# Designing a nanobody against acyl-CoA thioesterase

The target is acyl-CoA thioesterase from Bacillales: MAYSETTIEVRYAETDQMGVVYHANYLAWLEIGRKNFMDDLHLSYYEMEQEGYFMPVLDVSLHYVSPLRYGQNAVVRTWLKGYDGIRTIYGYEVRIEKTGHIALIGETKHACVRKDNFKPVAMRRVLKKWDNKYQELIKAGSEG

The starting nanobody, numbered sequentially along its chain, is: EVQLVESGGGLVQAGGSLRLSCVASGILTRHNRLAWYRQPPGNERDWVATITALLIDYADSVKGRFTVSRDNAKNTLYLQMNSLEPEDTATYYCWDSRRKIWGQGTLVTVSS

Here is the predicted structure of the unmutated complex.
């Protein structure tokens, strides 16, 4: 399975009263991982938006396994979990860098919309560069 | 702090080949996003090639002539340049996009 990894240093401001990363701050880390995954494919939200489209998040699913704390580094692993030309599903795994223990397992679901009216469109019809690369990734992963 | 050091530049005749190396002082993994750029005399830096965990890509002007690769055990990024042309004359830089670090550059001169 093709994936990208991003290392994130836990900042003091990202922790809460319990001394652990506040649960909502993981979402920002997943976004960084998703951006870097797209960067690794030479894809970007900026280019998509210049072509007249947005890629909003429709669903987020997070499972918190163990905490991360200030002083640790997190490794965000991101991959394309599902793609059918219309909907995109990213998978995520956040690990504590030093121990390798899983901190979080996540999934986000996305759709492509027109920038001017937020009406949905099929990515396979309007964003050929993205469609070609994501179809290749899903095809390569279907045997494994 | 991580540093990148290029080597392998020099004077070569048109049609010749060179292999450039970029050695990182820190650990490289397949997940580093690494690239080669070049700066012709008096011009801006131009993108040449990128290698990531997911793809390898080249500028149109070098496709089929240049090959990028890496050896993570040696913390080294390579650029194999074949069928060199005078227009390939430039200072070549390696770039780590996630650390935002440039190397010092290595000069390649292609004579006609």
């Amino acid at each position: 399975m093709a994936y990208s990894e991003t290392t994130i240093e836990v900042r003091y401001a990202e922790t809460d009263q319990m001394g652990v990363v506040y649960h909502a701050n993981y979402l920002a880390w997943l976004e960084i991982g998703r951006k870097n995954f797209m960067d690794d494919l030479h894809l970007s939200y900026y280019e998509m938006e210049q072509e007249g489209y947005f890629m909003p998040v429709l669903d987020v699913s997070l499972h918190y396994v163990s905490p991360l704390r200030y002083g640790q580094n997190a490794v965000v692993r991101t991959w394309l979990k599902g793609y059918d030309g219309i909907r995109t599903i990213y998978g995520y795994e956040v690990r504590i860098e030093k121990t390798g223990h899983i901190a979080l397992i996540g999934e986000t679901k996305h759709a492509c919309v027109r920038k001017d009216n937020f009406k949905p469109v099929a990515m396979r019809r309007v964003l050929k560069k993205w469609d070609n690369k994501y179809q290749e990734l899903i095809k390569a992963g279907s045997e494994g | 702090e991580v540093q990148l050091v290029e080597s392998g530049g020099g004077l070569v005749q048109a049609g010749g080949s060179l292999r450039l190396s970029c050695v990182a002082s820190g650990i490289l993994t397949r997940h580093n996003r690494l690239a080669w750029y070049r700066q012709p005399p008096g011009n801006e830096r131009d993108w040449v090639a990128t290698i990531t965990a997911l793809l390898i890509d080249y500028a149109d002007s070098v496709k089929g002539r240049f090959t990028v690769s890496r050896d993570n055990a040696k913390n080294t990024l390579y650029l194999q340049m074949n069928s060199l042309e005078p227009e390939d004359t430039a200072t070549y830089y390696c770039w780590d996009s996630r650390r935002k670090i440039w190397g010092q550059g290595t000069l390649v001169t292609v004579s006609s």

All structures and binding outcomes here come from computation, and none is measured.

## L55→H

In the binder's CDR2, L55 rests against target D40 and L41, at the end of a helix, and H42 in the following loop. Let's talk about L55→H: it is predicted to hurt binding.

The model finds no reliable placement for this candidate, so its contacts cannot be read. A rigid imidazole ring may fit poorly where leucine sits. The starting design remains the running best.

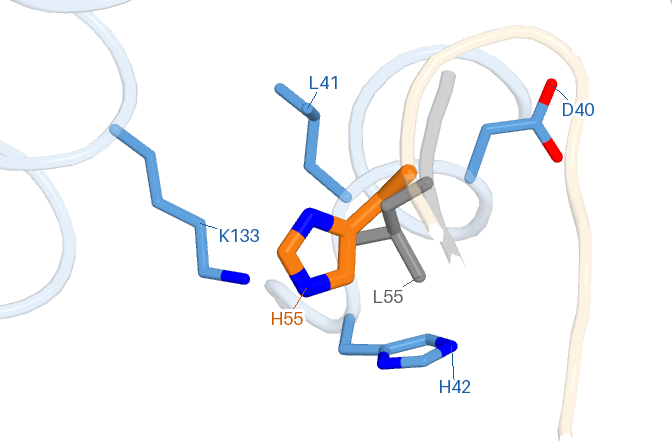
L55→H beside target D40, L41, H42 and K133, with the old side chain gray, the new one orange and target residues blue. Dashes in these pictures mark polar contacts in a single prediction; only those that persist from model to model count as bonds in the text.

## R30→V

Binder R30, in CDR1, only grazes target Y3. For R30→V, predicted binding is about steady.

Valine makes no lasting contact, while binder H31 loses touch with target S4 and binder L55 with target D40. The long, charged arginine apparently contributes little, but nothing is gained and the running best stands.

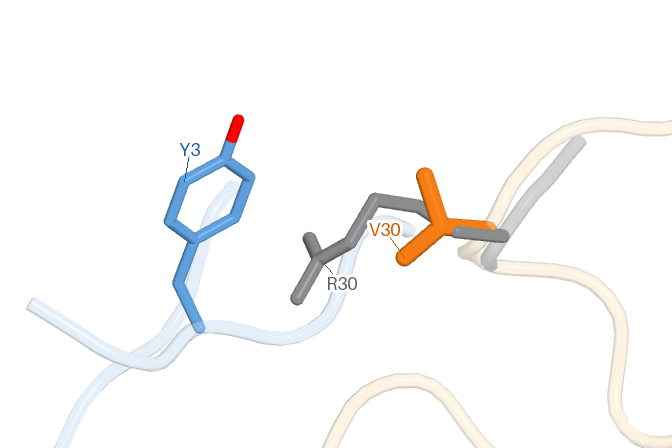
R30→V near target Y3.

## L55→S

This candidate puts a small hydroxyl side chain in place of the leucine lying against target D40, L41 and H42. Carrying L55→S, the binder forms a predicted interaction far stronger than that of the running best.

Serine keeps the contact with L41 and hydrogen-bonds to target K133. Binder D57 also forms a salt bridge with K133, and binder R33 trades its hydrogen bond to the target's D39 backbone for one to the N36 backbone, adding a salt bridge with D40. Binder H31 and T50 let go of target S4 and H42, respectively.

The smaller side chain may let CDR2 settle where its polar groups can engage the lysine. This candidate becomes the running best.

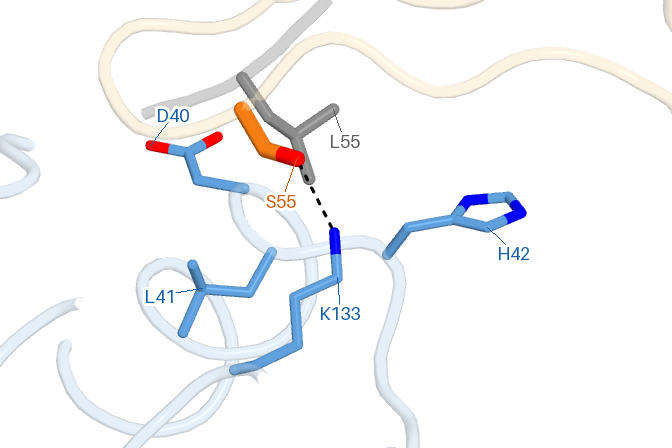
L55→S with target D40, L41, H42 and K133.

## L54→I

Binder L54, in CDR2, nestles among target A2, Y3, F37, D40 and L41, a largely hydrophobic patch. The prediction is that L54→I probably leaves the binder holding the target more tightly.

Isoleucine touches the same residues, and binder R33 loses its hydrogen bond to the target's N36 backbone, so the contacts do not explain the gain. Branching closer to the main chain may suit the shape of the patch. The replacement joins S55 in the running best.

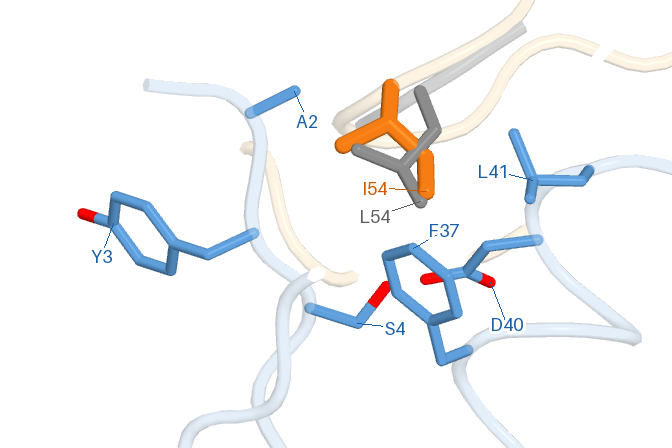
L54→I among target A2, Y3, S4, F37, D40 and L41.

## A53→Y

Binder A53, also in CDR2, just brushes target Y3. If A53→Y is made, the binder is expected to bind much worse.

No dependable binding pose emerges. A large aromatic ring may crowd the target or distort the loop that presents I54. The running best keeps its alanine.

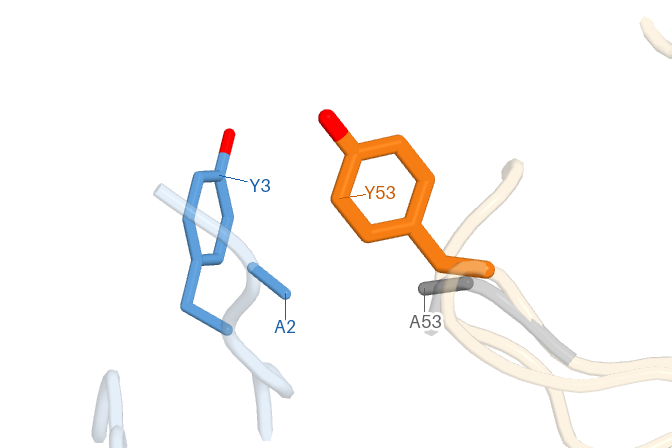
A53→Y near target A2 and Y3.

## S55→Q

Binder S55 touches target L41 and hydrogen-bonds to K133; glutamine is also polar, but longer. The computed verdict on S55→Q is binding greatly weakened relative to the running best.

Glutamine keeps both interactions, but its surroundings shift. Binder R33 loses a hydrogen bond to target N36, framework W47 leaves target H42, and I54 leaves target Y3. Meanwhile, binder T50 and D57 gain contacts with H42, and R98 bonds to the N36 backbone. The extra length may displace the binder, so that the same partners come with a poorer overall fit. Serine stays.

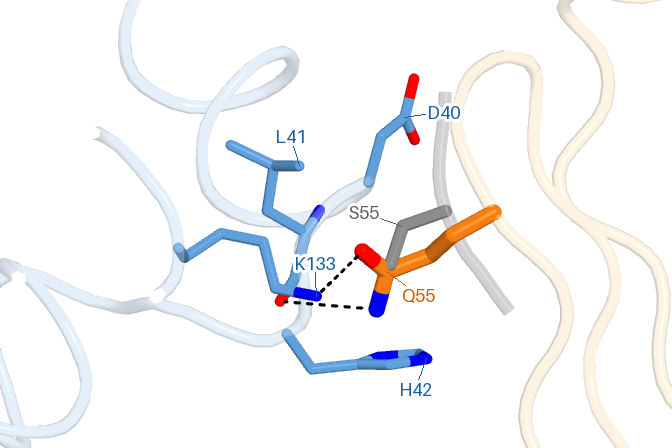
S55→Q with target D40, L41, H42 and K133.

## R33→K

Binder R33, in CDR1, hydrogen-bonds to target N36, lies against D39 and forms a salt bridge with D40. Consider R33→K, which preserves the positive charge: it is predicted to hurt binding badly.

Lysine makes only a hydrogen bond to the D39 backbone. Binder S55 also gives up target L41 and K133, bonding to the D40 backbone instead. Arginine's broad guanidinium group can reach several acceptors at once, which lysine's amine seems unable to reproduce here. The running best retains R33.

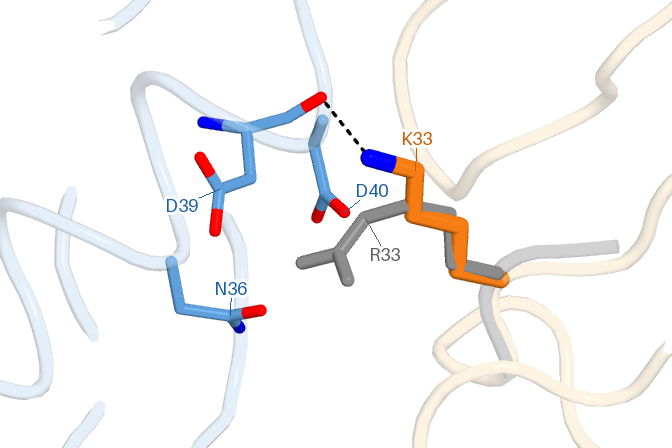
R33→K facing target N36, D39 and D40.

## R30→Y

This candidate places an aromatic ring at binder R30, which makes only glancing contact with target Y3. For R30→Y, computed binding is lower.

Tyrosine finds no stable partner on the target. Neither did valine, which left the prediction about level, so the contacts do not account for this decline. The replacement is dropped.

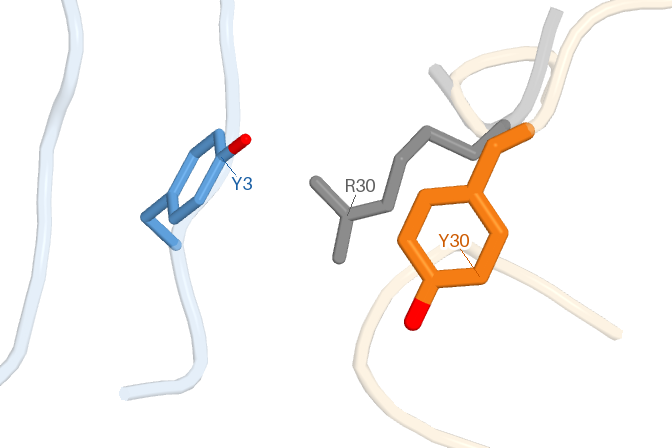
R30→Y near target Y3.

## T52→S

Binder T52, in CDR2, sits against target D40 and hydrogen-bonds to its backbone. With T52→S, the modelled interaction is stronger than that of the running best.

Serine preserves both contacts, and binder R33 gains a salt bridge with target D39. Removing threonine's methyl group while keeping the hydroxyl plausibly eases a tight fit against the helix end. The running best now carries S52, I54 and S55.

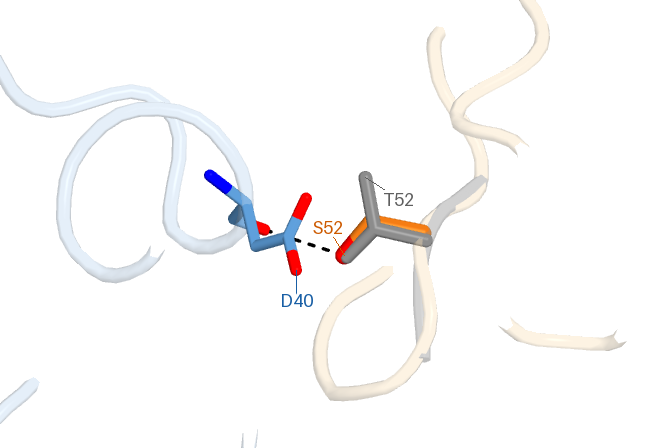
T52→S against target D40.

## S55→D

Here a negative charge replaces the binder serine that touches target L41 and hydrogen-bonds to K133. By the model's estimate, S55→D leaves the binder holding the target far less tightly.

Aspartate forms a salt bridge with K133 and touches H42 instead of L41. Binder R33, however, loses its salt bridges with target D39 and D40 and its hydrogen bond to N36. New contacts from R33 to the D39 backbone and from binder R98 to N36 apparently do not compensate. A carboxylate near target D40 and binder D57 may be repelled enough to disturb the interface. The running best is unchanged.

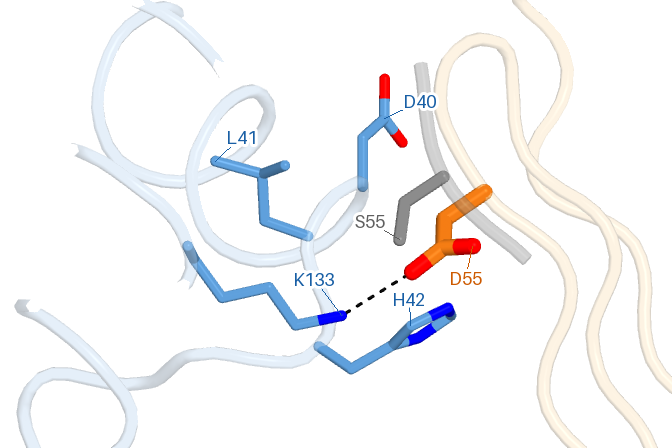
S55→D with target D40, L41, H42 and K133.

## S52→L

Binder S52 lies against target D40 and hydrogen-bonds to its backbone. If S52→L is made, the binder is predicted to bind far worse.

The model cannot place this candidate with confidence. Leucine has no hydroxyl to offer and adds bulk where even threonine's methyl seems unwelcome. Serine is retained.

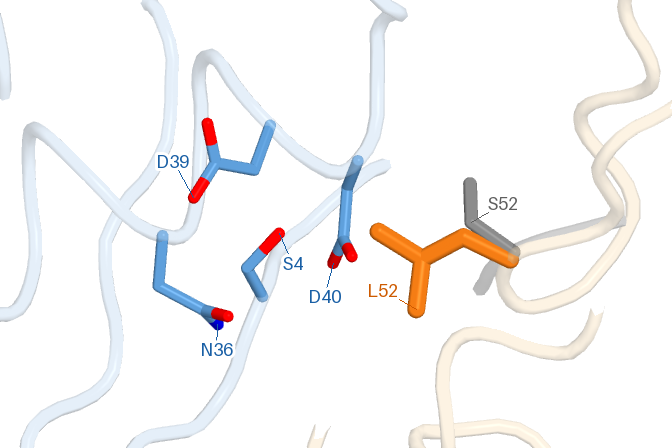
S52→L, overlaid on the earlier design's pose, with target S4, N36, D39 and D40.

## S52→D

The same binder serine, bonded to the backbone of target D40, now becomes an acid. The predicted call for S52→D is binding sharply weakened relative to the running best.

The pose is again uncertain. A charged aspartate cannot donate a hydrogen bond to a backbone carbonyl, and it would probably repel D40. This replacement is also set aside.

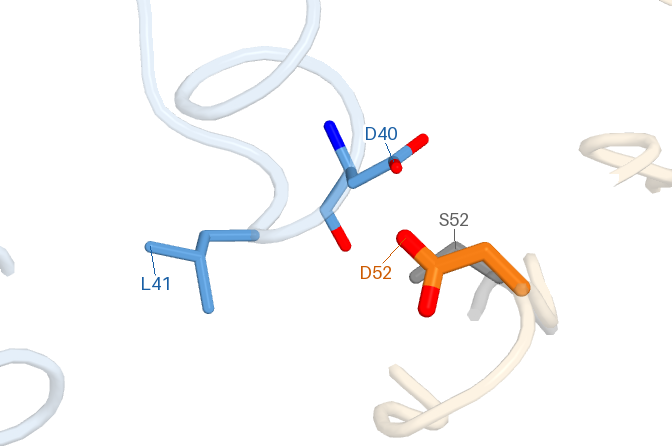
S52→D, overlaid on the earlier design's pose, with target D40 and L41.

## T50→A

Binder T50, in CDR2, touched target H42 in the starting design but has no persistent target contact in the running best. Let's turn to T50→A: it is predicted to help binding.

Alanine makes no steady contact either, so the effect appears indirect. Binder R33 exchanges its N36 hydrogen bond and D40 salt bridge for hydrogen bonds to target H42 and the D39 backbone. Binder S97, in CDR3, gains a hydrogen bond to D39. The smaller residue may give R33 room to reorient. This candidate becomes the running best.

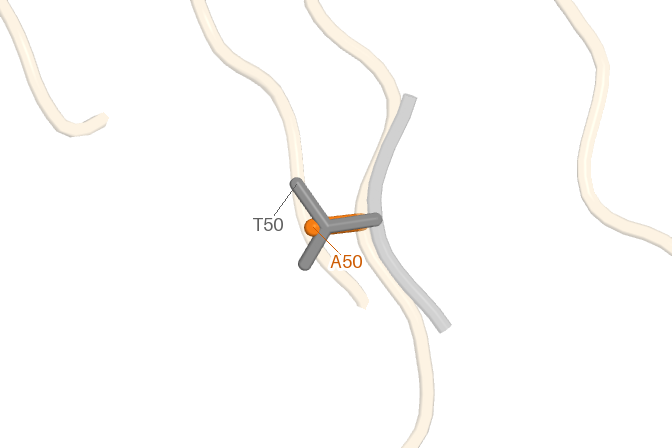
T50→A, with no target residue close enough to be drawn.

## S55→I

This candidate substitutes a branched hydrocarbon for the binder serine that contacts target L41 and K133. For S55→I, expected binding is much lower.

Isoleucine still touches L41, but its side chain cannot hydrogen-bond to K133. Since glutamine keeps that bond and also fares poorly, added bulk probably matters as well. The running best keeps S55.

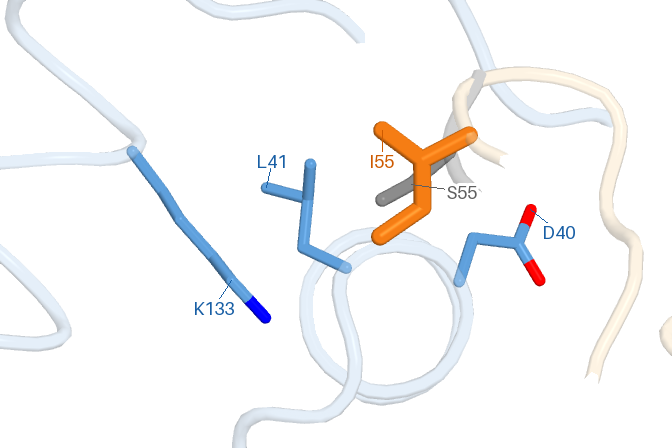
S55→I with target D40, L41 and K133.

## S55→K

Now a long, positive side chain replaces binder S55, which touches target L41 and hydrogen-bonds to K133. Carrying S55→K, the binder forms a computed interaction far weaker than that of the running best.

No trustworthy pose is found. Lysine would bring both bulk and a like charge close to K133, and either could be responsible. The replacement is not kept.

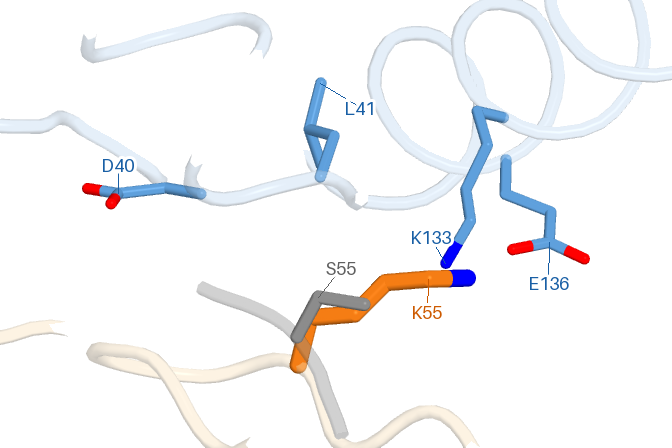
S55→K, overlaid on the earlier design's pose, with target D40, L41, K133 and E136.

## The resulting design

The best design overall carries T50→A/T52→S/L54→I/L55→S. It has a confidently modelled interface and is predicted to bind far better than the starting nanobody.

Its sequence is: EVQLVESGGGLVQAGGSLRLSCVASGILTRHNRLAWYRQPPGNERDWVAAISAISIDYADSVKGRFTVSRDNAKNTLYLQMNSLEPEDTATYYCWDSRRKIWGQGTLVTVSS

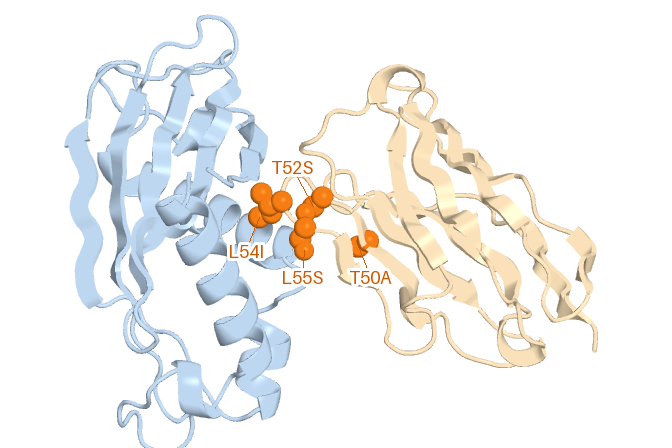
The final complex, with the target pale blue, the binder pale orange and the side chains that differ from the start as orange spheres.

## What this target wants from a binder

The predictions favor an interface built around the target's N36–H42 stretch, flanked by its N-terminal residues and K133. In CDR2, they favor a branched hydrophobic residue at 54, isoleucine over leucine, to fill the patch around target Y3, F37 and L41. On either side they prefer small, neutral hydroxyl groups: S52 for the target's D40 backbone and S55 for L41 and K133. Alanine is preferred to threonine at binder position 50, apparently for the room it leaves.

Arginine is favored over lysine at binder position 33, where it engages target D39 and H42. Other binder residues support the modelled interface, although no replacement tests them. H31 lies against target Y3 and E5, W47 and D57 flank H42, D57 pairs with K133, and S97 bonds to D39. R98 touches N36, bonds to the E5 backbone and pairs with D40.

The predictions argue against bulky or acidic side chains at binder position 52, tyrosine at 30 or 53, and larger or charged residues at 55, even those that can bond to target K133.